Client: The target is a bacterial L-threonylcarbamoyladenylate synthase: MFANGKIVAYPTDTSYGLGVRADDEEMLDRLYEIKKRPVTKFTSLMVKDWQMLNEYAEVPEILTEKFFTASPRTVILKPKESLPKSPFWPDHAVGFRIATRPAVASAINYPVTATSANLSGQSNIYDPSKIVGEWGSEILIFSESPVLDDSISPSEIWDYTVPNKPKRIR

The starting minibinder is: GIQEEIERLVDSIELIPDEDTGRPAYVYVYAKDEDGDPLLVIVNAANLDLVGAYGDDDLGIPDADVLRTAEVARQAAAQVLARQ

Predicted structure:
């Protein structure tokens, strides 16, 4: 489902995200246009599992897979050269999440964006039926699309790019 | 003034060295917007350009507040770099 030329709304362990392949420059531009998101607000990336995280990011020894599963977490890491450069994430500090829903993880074969399924500056969406109207007309809904628990707090954000100084941002 | 804004909005600053030269390549400014919502603002150390920010997709932070905090962060980065 995550293919070239597609923008997909998919469930996460928080709210709905919008997924575009990290190598799809045209659709990355389009994603920011339809969200009305300023280019100065980076996007994070969703990866399939711990193995894929290690393929695209330098994972320090102090960071464990269990850290990602203990609560919803985005971790900023130095990317490996395997990750394409983009204006939507900095070359040295890319936010990563690991898919926790098996159906979503099974559909991911390359990093996809992990940005909230909403117009920039607006509240996140937990119910896919809210993705309607003109802004949602180009968005495909993932096949497994439950209404999510809207009491779940947004993901924590941690910076692991500064040696020996992991820092919680949010 | 600007010093008051820096004290209010900026929590801490880290200089990120260029691995080859050891000189600062980026400045990380750990900050917050007017509502107290946290941001990491990244500034290019060579030219003070705003690289961008990890803000909060899920908190609904107004874009204007992100941009205002980013400008205060750029000023703070300039001050730290001037001391180098």
């Amino acid at each position: 489902m995550f293919a070239n030329g597609k923008i997909v709304a998919y469930p996460t362990d928080t709210s709905y995200g919008l997924g575009v392949r990290a190598d799809d420059e045209e659709m990355l531009d389009r994603l920011y246009e339809i969200k009305k998101r300023p280019v100065t607000k980076f996007t994070s990336l969703m990866v399939k599992d711990w193995q894929m995280l290690n393929e695209y990011a330098e994972v320090p020894e102090i960071l464990t897979e269990k850290f990602f599963t203990a609560s919803p977490r985005t971790v900023i890491l130095k990317p490996k050269e395997s990750l394409p450069k983009s204006p939507f994430w900095p070359d040295h500090a890319v936010g990563f999440r690991i898919a926790t829903r098996p159906a979503v993880a099974s559909a991911i074969n390359y990093p996809v964006t992990a940005t909230s399924a909403n117009l920039s500056g607006q509240s996140n969406i937990y119910d896919p039926s809210k993705i309607v109207g003109e802004w949602g007309s180009e968005i495909l809904i993932f096949s497994e699309s439950p209404v999510l628990d809207d009491s779940i707090s947004p993901s924590e954000i941690w910076d692991y790019t500064v040696p020996n100084k992991p820092k919680r941002i949010r | 003034g600007i010093q008051e804004e820096i004290e209010r909005l900026v929590d801490s600053i880290e200089l990120i060295p260029d691995e080859d030269t050891g000189r600062p390549a980026y400045v990380y400014v750990y900050a917050k917007d007017e509502d107290g919502d946290p941001l990491l603002v990244i500034v290019n150390a060579a030219n003070l350009d705003l690289v961008g920010a990890y803000g909060d997709d899920d908190l609904g932070i107004p874009d204007a507040d992100v941009l205002r905090t980013a400008e205060v962060a750029r000023q703070a980065a300039a001050q730290v770099l001037a001391r180098q």

Consultant: Every structure and binding outcome here is computed rather than measured.

Client: The first mutant of the binder has phenylalanine in place of Tyr54, isoleucine in place of Gly55 and aspartate in place of Leu59. Does that reduce its predicted affinity?

Consultant: Yes, predicted affinity decreases. Tyr54, on the binder's fourth strand, nestles among the target's Phe42, Ile76, Pro90 and Val94 and hydrogen-bonds to the backbone of Ala93 and Gly95. Phenylalanine keeps most of that packing but, lacking a hydroxyl, loses those bonds. In the following loop, Ile55 meets the target's Lys41, while Asp59 trades contact with Pro154 and Arg170 for hydrogen bonds to Ser116 and Gln122. The mutations' separate effects are unclear, and the starting sequence remains the working design.

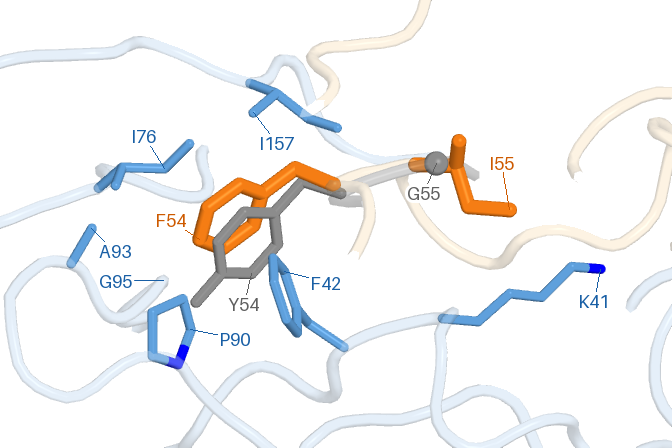
Phenylalanine in place of Tyr54 and isoleucine in place of Gly55 near the target's Lys41, Phe42 and Ile76, with old side chains gray, new ones orange and target residues blue. The close-ups each come from a single predicted structure, whose polar contacts are dashed; the text goes by what most predictions agree on, which may be fewer bonds.

Client: With only phenylalanine in place of Tyr54, is the mutant predicted to be the better binder?

Consultant: No, it is predicted to be far worse. The ring retains only the target's Phe42 and Ile76, and the binder's Tyr28, Leu50 and Val51 also lose contacts. The hydroxyl's backbone bonds probably help anchor this whole region, so tyrosine stays.

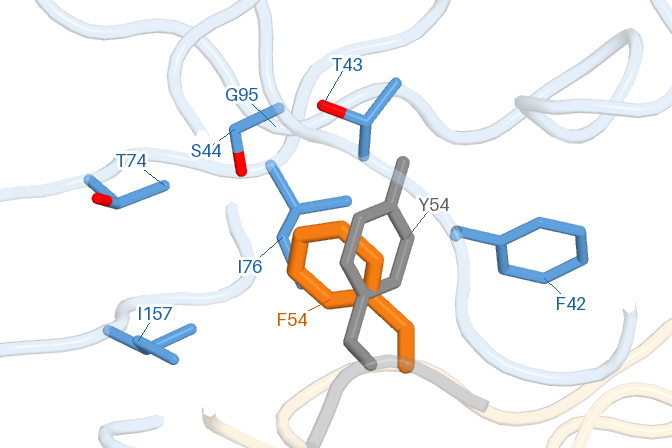
Phenylalanine in place of Tyr54, with the target's Phe42, Ile76 and Gly95.

Client: Consider lysine in place of Tyr28, methionine in place of Leu39 and alanine in place of Ile61. Do they raise, lower or preserve binding?

Consultant: They lower predicted binding sharply and are dropped. Tyr28, on the second strand, lies against the target's His92 and Val162 and hydrogen-bonds to His92 and Thr161. Lysine keeps the Thr161 bond and gains a salt bridge to Asp159, but loses the rest. Binder positions 39 and 61 have little contact either way, so the missing ring is a plausible, unproven cause.

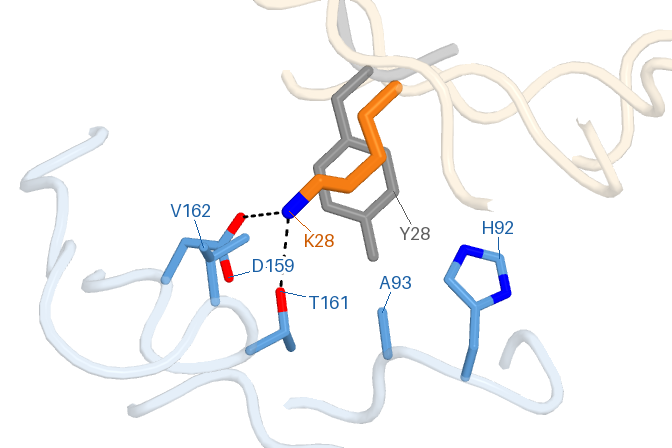
Lysine in place of Tyr28, with the target's His92, Asp159 and Thr161.

Client: Does phenylalanine in place of Tyr54, together with serine in place of Asp58, weaken binding?

Consultant: Yes, by a wide predicted margin, so neither is kept. Loop residue 58 touches the target's Pro154 with either side chain, while Phe54 again holds only Phe42 and Ile76. The resemblance to the single mutant points to the missing hydroxyl.

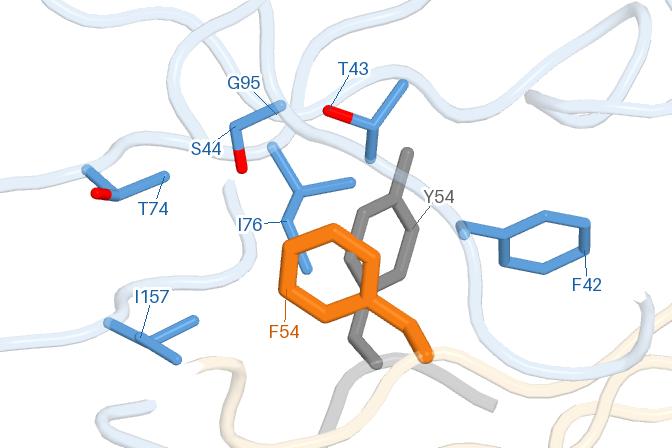
Phenylalanine in place of Tyr54 in the double mutant, with the target's Phe42, Ile76 and Gly95.

Client: Would you label leucine in place of Val51 a gain, a loss or neutral for binding?

Consultant: A predicted gain, and this becomes the working design. The contacts don't explain it: Val51, on the fourth strand, rests against the target's Phe42, whereas leucine only grazes Val39, Thr40 and Phe42.

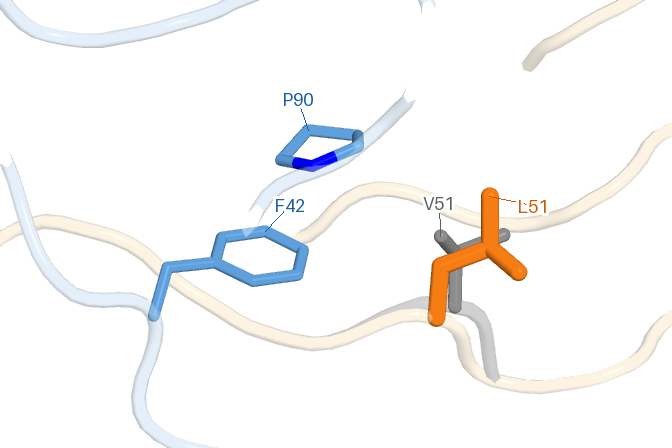
Leucine in place of Val51, with the target's Phe42 and Pro90.

Client: Does serine in place of Asp56 reduce affinity for the target?

Consultant: No, predicted affinity seems steady. This loop aspartate forms salt bridges with the target's Arg37 and Lys41, which serine cannot. The binder's Asp57 loses contacts too, but its Asp58 gains a salt bridge to the target's Arg170, so the changes may offset each other. The working design is unchanged.

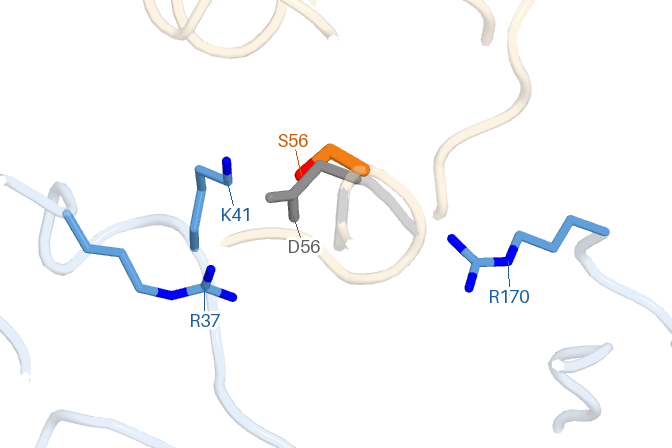
Serine in place of Asp56, with the target's Arg37, Lys41 and Arg170.

Client: Is a mutant with lysine in place of Tyr30, tyrosine in place of Leu39 and arginine in place of Ala53 predicted to bind better?

Consultant: No, the prediction is much worse, and it is set aside. On the second strand, Lys30 gives up tyrosine's contacts with the target's Asp159 and Lys167, keeps Ile169 and bonds to the backbone of Arg168. Tyr39 stays peripheral. Arg53 preserves the backbone pairing with the target's Thr40 and Phe42 and reaches Lys41. Both new positive charges lie near target lysines, so repulsion may contribute, though no mutation is isolated.

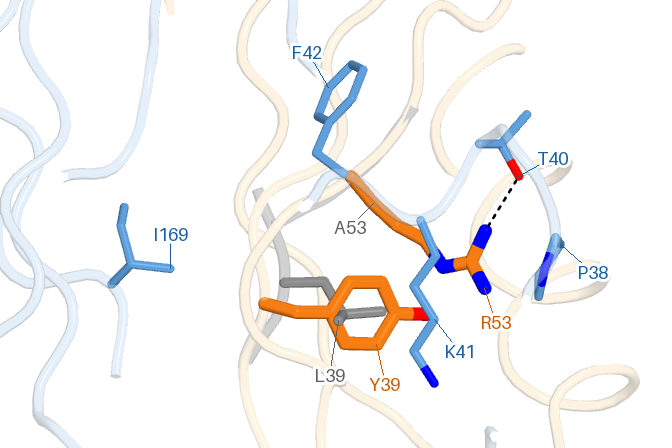
Arginine in place of Ala53 and tyrosine in place of Leu39, with the target's Thr40, Lys41 and Ile169.

Client: Take lysine in place of Tyr26 and tryptophan in place of Gly52. Does binding rise, fall or hold?

Consultant: Predicted binding falls steeply, with no reliable bound arrangement, so both are rejected. Tyr26, on the second strand, leans on the target's His92, and Gly52, on the fourth, skims Thr40 and Phe42. Losing the ring could matter, as could crowding from tryptophan.

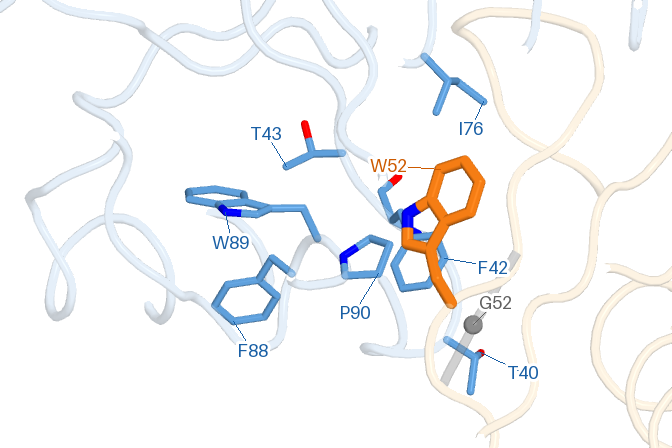
Tryptophan in place of Gly52, laid onto the earlier design's pose, with the target's Thr40, Phe42 and Trp89.

Client: Do glutamate in place of Ser12, methionine in place of Leu39 and serine in place of Asp56 weaken binding?

Consultant: No, they are predicted to strengthen it, and all three enter the working design. On the first strand, Glu12 replaces serine's hydrogen bond to the target's Lys167 with a salt bridge. Met39 only brushes the target's Ile169, as leucine does, and Ser56 again gives up the bridges to Arg37 and Lys41. Since Ser56 alone looks neutral, the new charge pair is an appealing explanation, though it isn't tested separately.

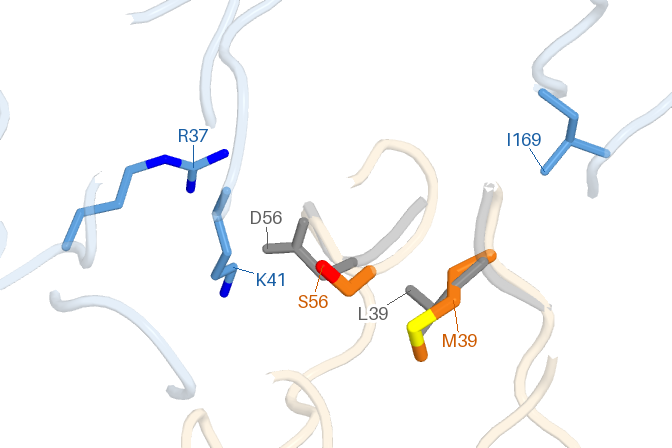
Serine in place of Asp56 and methionine in place of Leu39, with the target's Arg37, Lys41 and Ile169.

Client: Are methionine in place of Tyr30 and tryptophan in place of Asp58 a gain, a loss or neutral?

Consultant: A predicted gain, and both are carried forward. Met30 keeps tyrosine's packing against the target's Lys167 and Ile169. Trp58 gives up aspartate's salt bridge to the target's Arg170 and hydrogen bond to Ser116, but spreads across Tyr16, Gly17, Ala114, Thr115, Ser116 and Pro154, while its backbone bonds to Asn124. The large ring seems to fill space that aspartate leaves open, although methionine may share the credit.

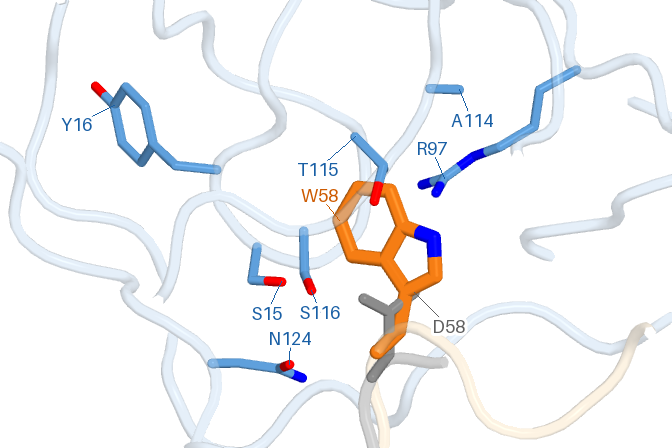
Tryptophan in place of Asp58, with the target's Tyr16, Ala114, Thr115 and Ser116.

Client: Do glutamate in place of Leu50, alanine in place of Gly55 and arginine in place of Ala70 reduce affinity?

Consultant: Yes, predicted affinity drops greatly and no convincing complex emerges, so none is kept. Leu50, in a loop, and Ala70, on the second helix, only graze the target's Thr40, while the backbone of Gly55 bonds to Arg170. That loop may need glycine's flexibility, or the new charges may be poorly accommodated.

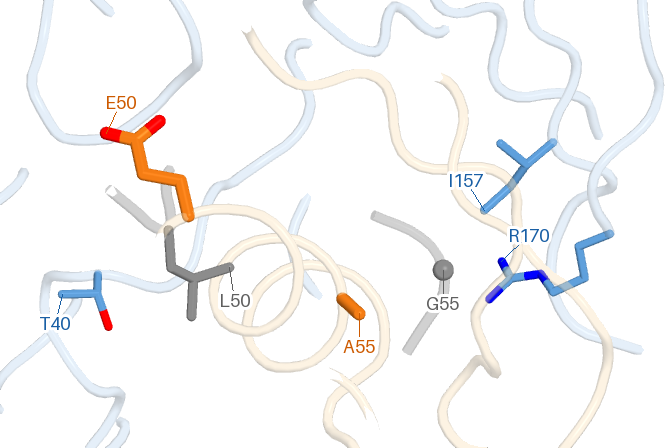
Glutamate in place of Leu50 and alanine in place of Gly55, with the target's Thr40, Ile157 and Arg170.

Client: Is the mutant with histidine in place of Tyr54 and valine in place of Ile61 predicted to be the better binder?

Consultant: No, it is predicted to be far worse, has no trustworthy pose and is discarded. Ile61, in a loop, has only glancing contact with the target's Lys41 and Gly121, which makes histidine the likelier cause. Its shorter, more polar side chain probably cannot both fill tyrosine's pocket and reach the target's Ala93 and Gly95.

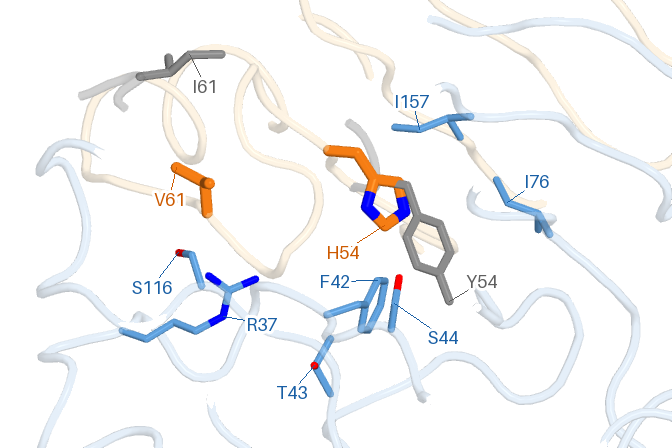
Histidine in place of Tyr54 and valine in place of Ile61, with the target's Arg37, Phe42 and Ile76.

Client: Consider valine in place of Ala53. Does it raise, lower or preserve binding?

Consultant: It preserves predicted binding. Either residue pairs with the target's Thr40 and Phe42 through backbone hydrogen bonds, which probably explains why a modestly larger side chain matters little. The working design keeps alanine.

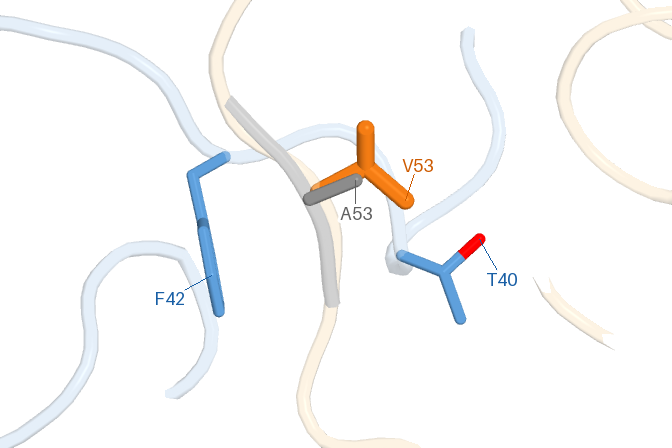
Valine in place of Ala53, with the target's Thr40 and Phe42.

Client: Does arginine in place of Leu50 weaken binding?

Consultant: Yes, the predicted weakening is large, so leucine stays. Leucine only grazes the target's Thr40, and arginine makes no lasting contact, so local contacts don't explain it. The binder's Glu14, Pro38 and Asp57 lose interactions elsewhere, hinting at an indirect shift in fit.

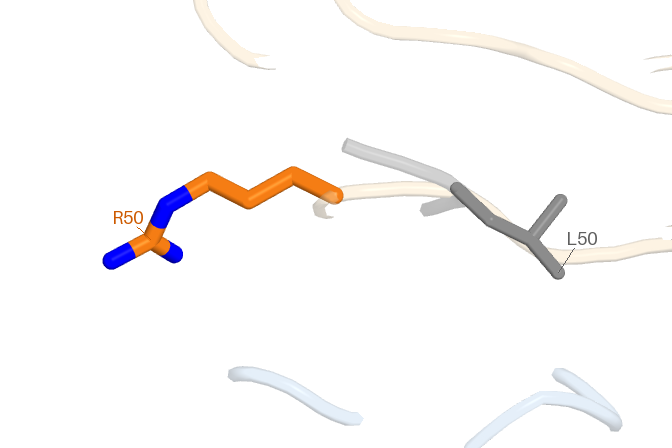
Arginine in place of Leu50, with the old binder laid onto the new pose and no target residue close enough to draw.

Client: Is threonine in place of Tyr54 a gain, a loss or neutral?

Consultant: A large predicted loss, with no dependable bound structure, so it is rejected. Threonine has a hydroxyl, but is probably too short to reach the target's Ala93 and Gly95 or replace the ring against Phe42 and Ile76.

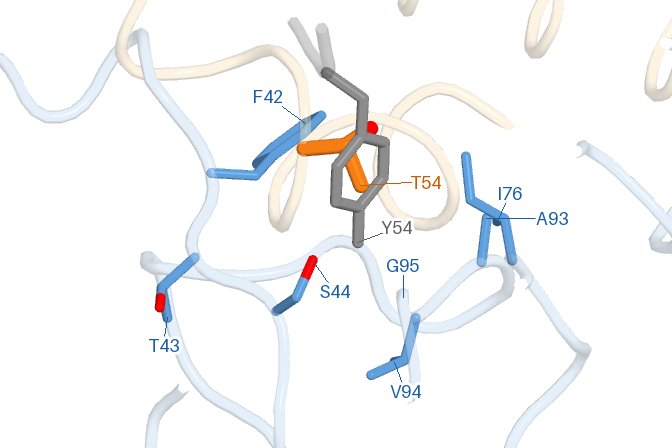
Threonine in place of Tyr54, laid onto the earlier design's pose, with the target's Phe42, Ile76, Ala93 and Gly95.

Client: Which design comes out best overall?

Consultant: The working design carrying Glu12, Met30, Met39, Leu51, Ser56 and Trp58. It is predicted to bind far better than the start, with a confidently modelled interface.

Its sequence is: GIQEEIERLVDEIELIPDEDTGRPAYVYVMAKDEDGDPMLVIVNAANLDLLGAYGSDWLGIPDADVLRTAEVARQAAAQVLARQ

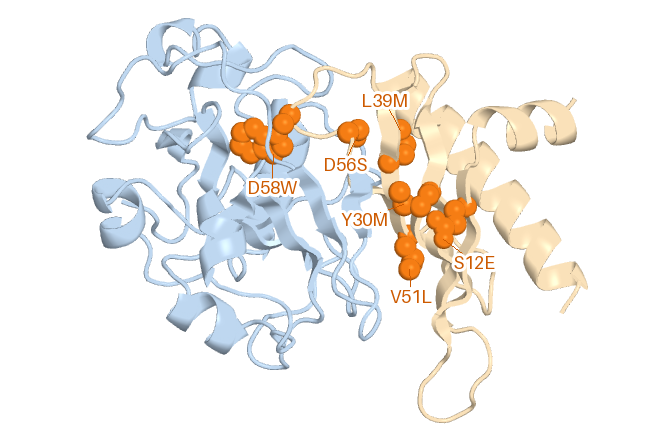
The final complex, with the target pale blue, the binder pale orange and the side chains that differ from the start as orange spheres.

Client: What does this target want from a binder?

Consultant: Above all, the predictions favor tyrosine at binder position 54, with its ring among the target's Phe42, Ile76 and Pro90 and hydrogen bonds to the backbone of Ala93 and Gly95. Beside it, alanine or valine at 53 supports backbone pairing with the target's Thr40 and Phe42. Leucine is preferred at 50 and 51, for unclear reasons.

With support only from combined mutations, they also favor tryptophan at 58 against the target's Tyr16 and Ala114, tyrosines at 26 and 28 against His92, methionine at 30 against Ile169, and glutamate at 12 facing Lys167. In the final model, the binder's Asp57 and Asp63 also pair with the target's Arg37 and Lys41, whereas a charge at 56 appears dispensable.

The predictions argue against replacing Tyr54 or putting arginine at 50 and, more tentatively, against lysine at 26, 28 or 30, arginine at 53, and enlarging Gly52 or Gly55.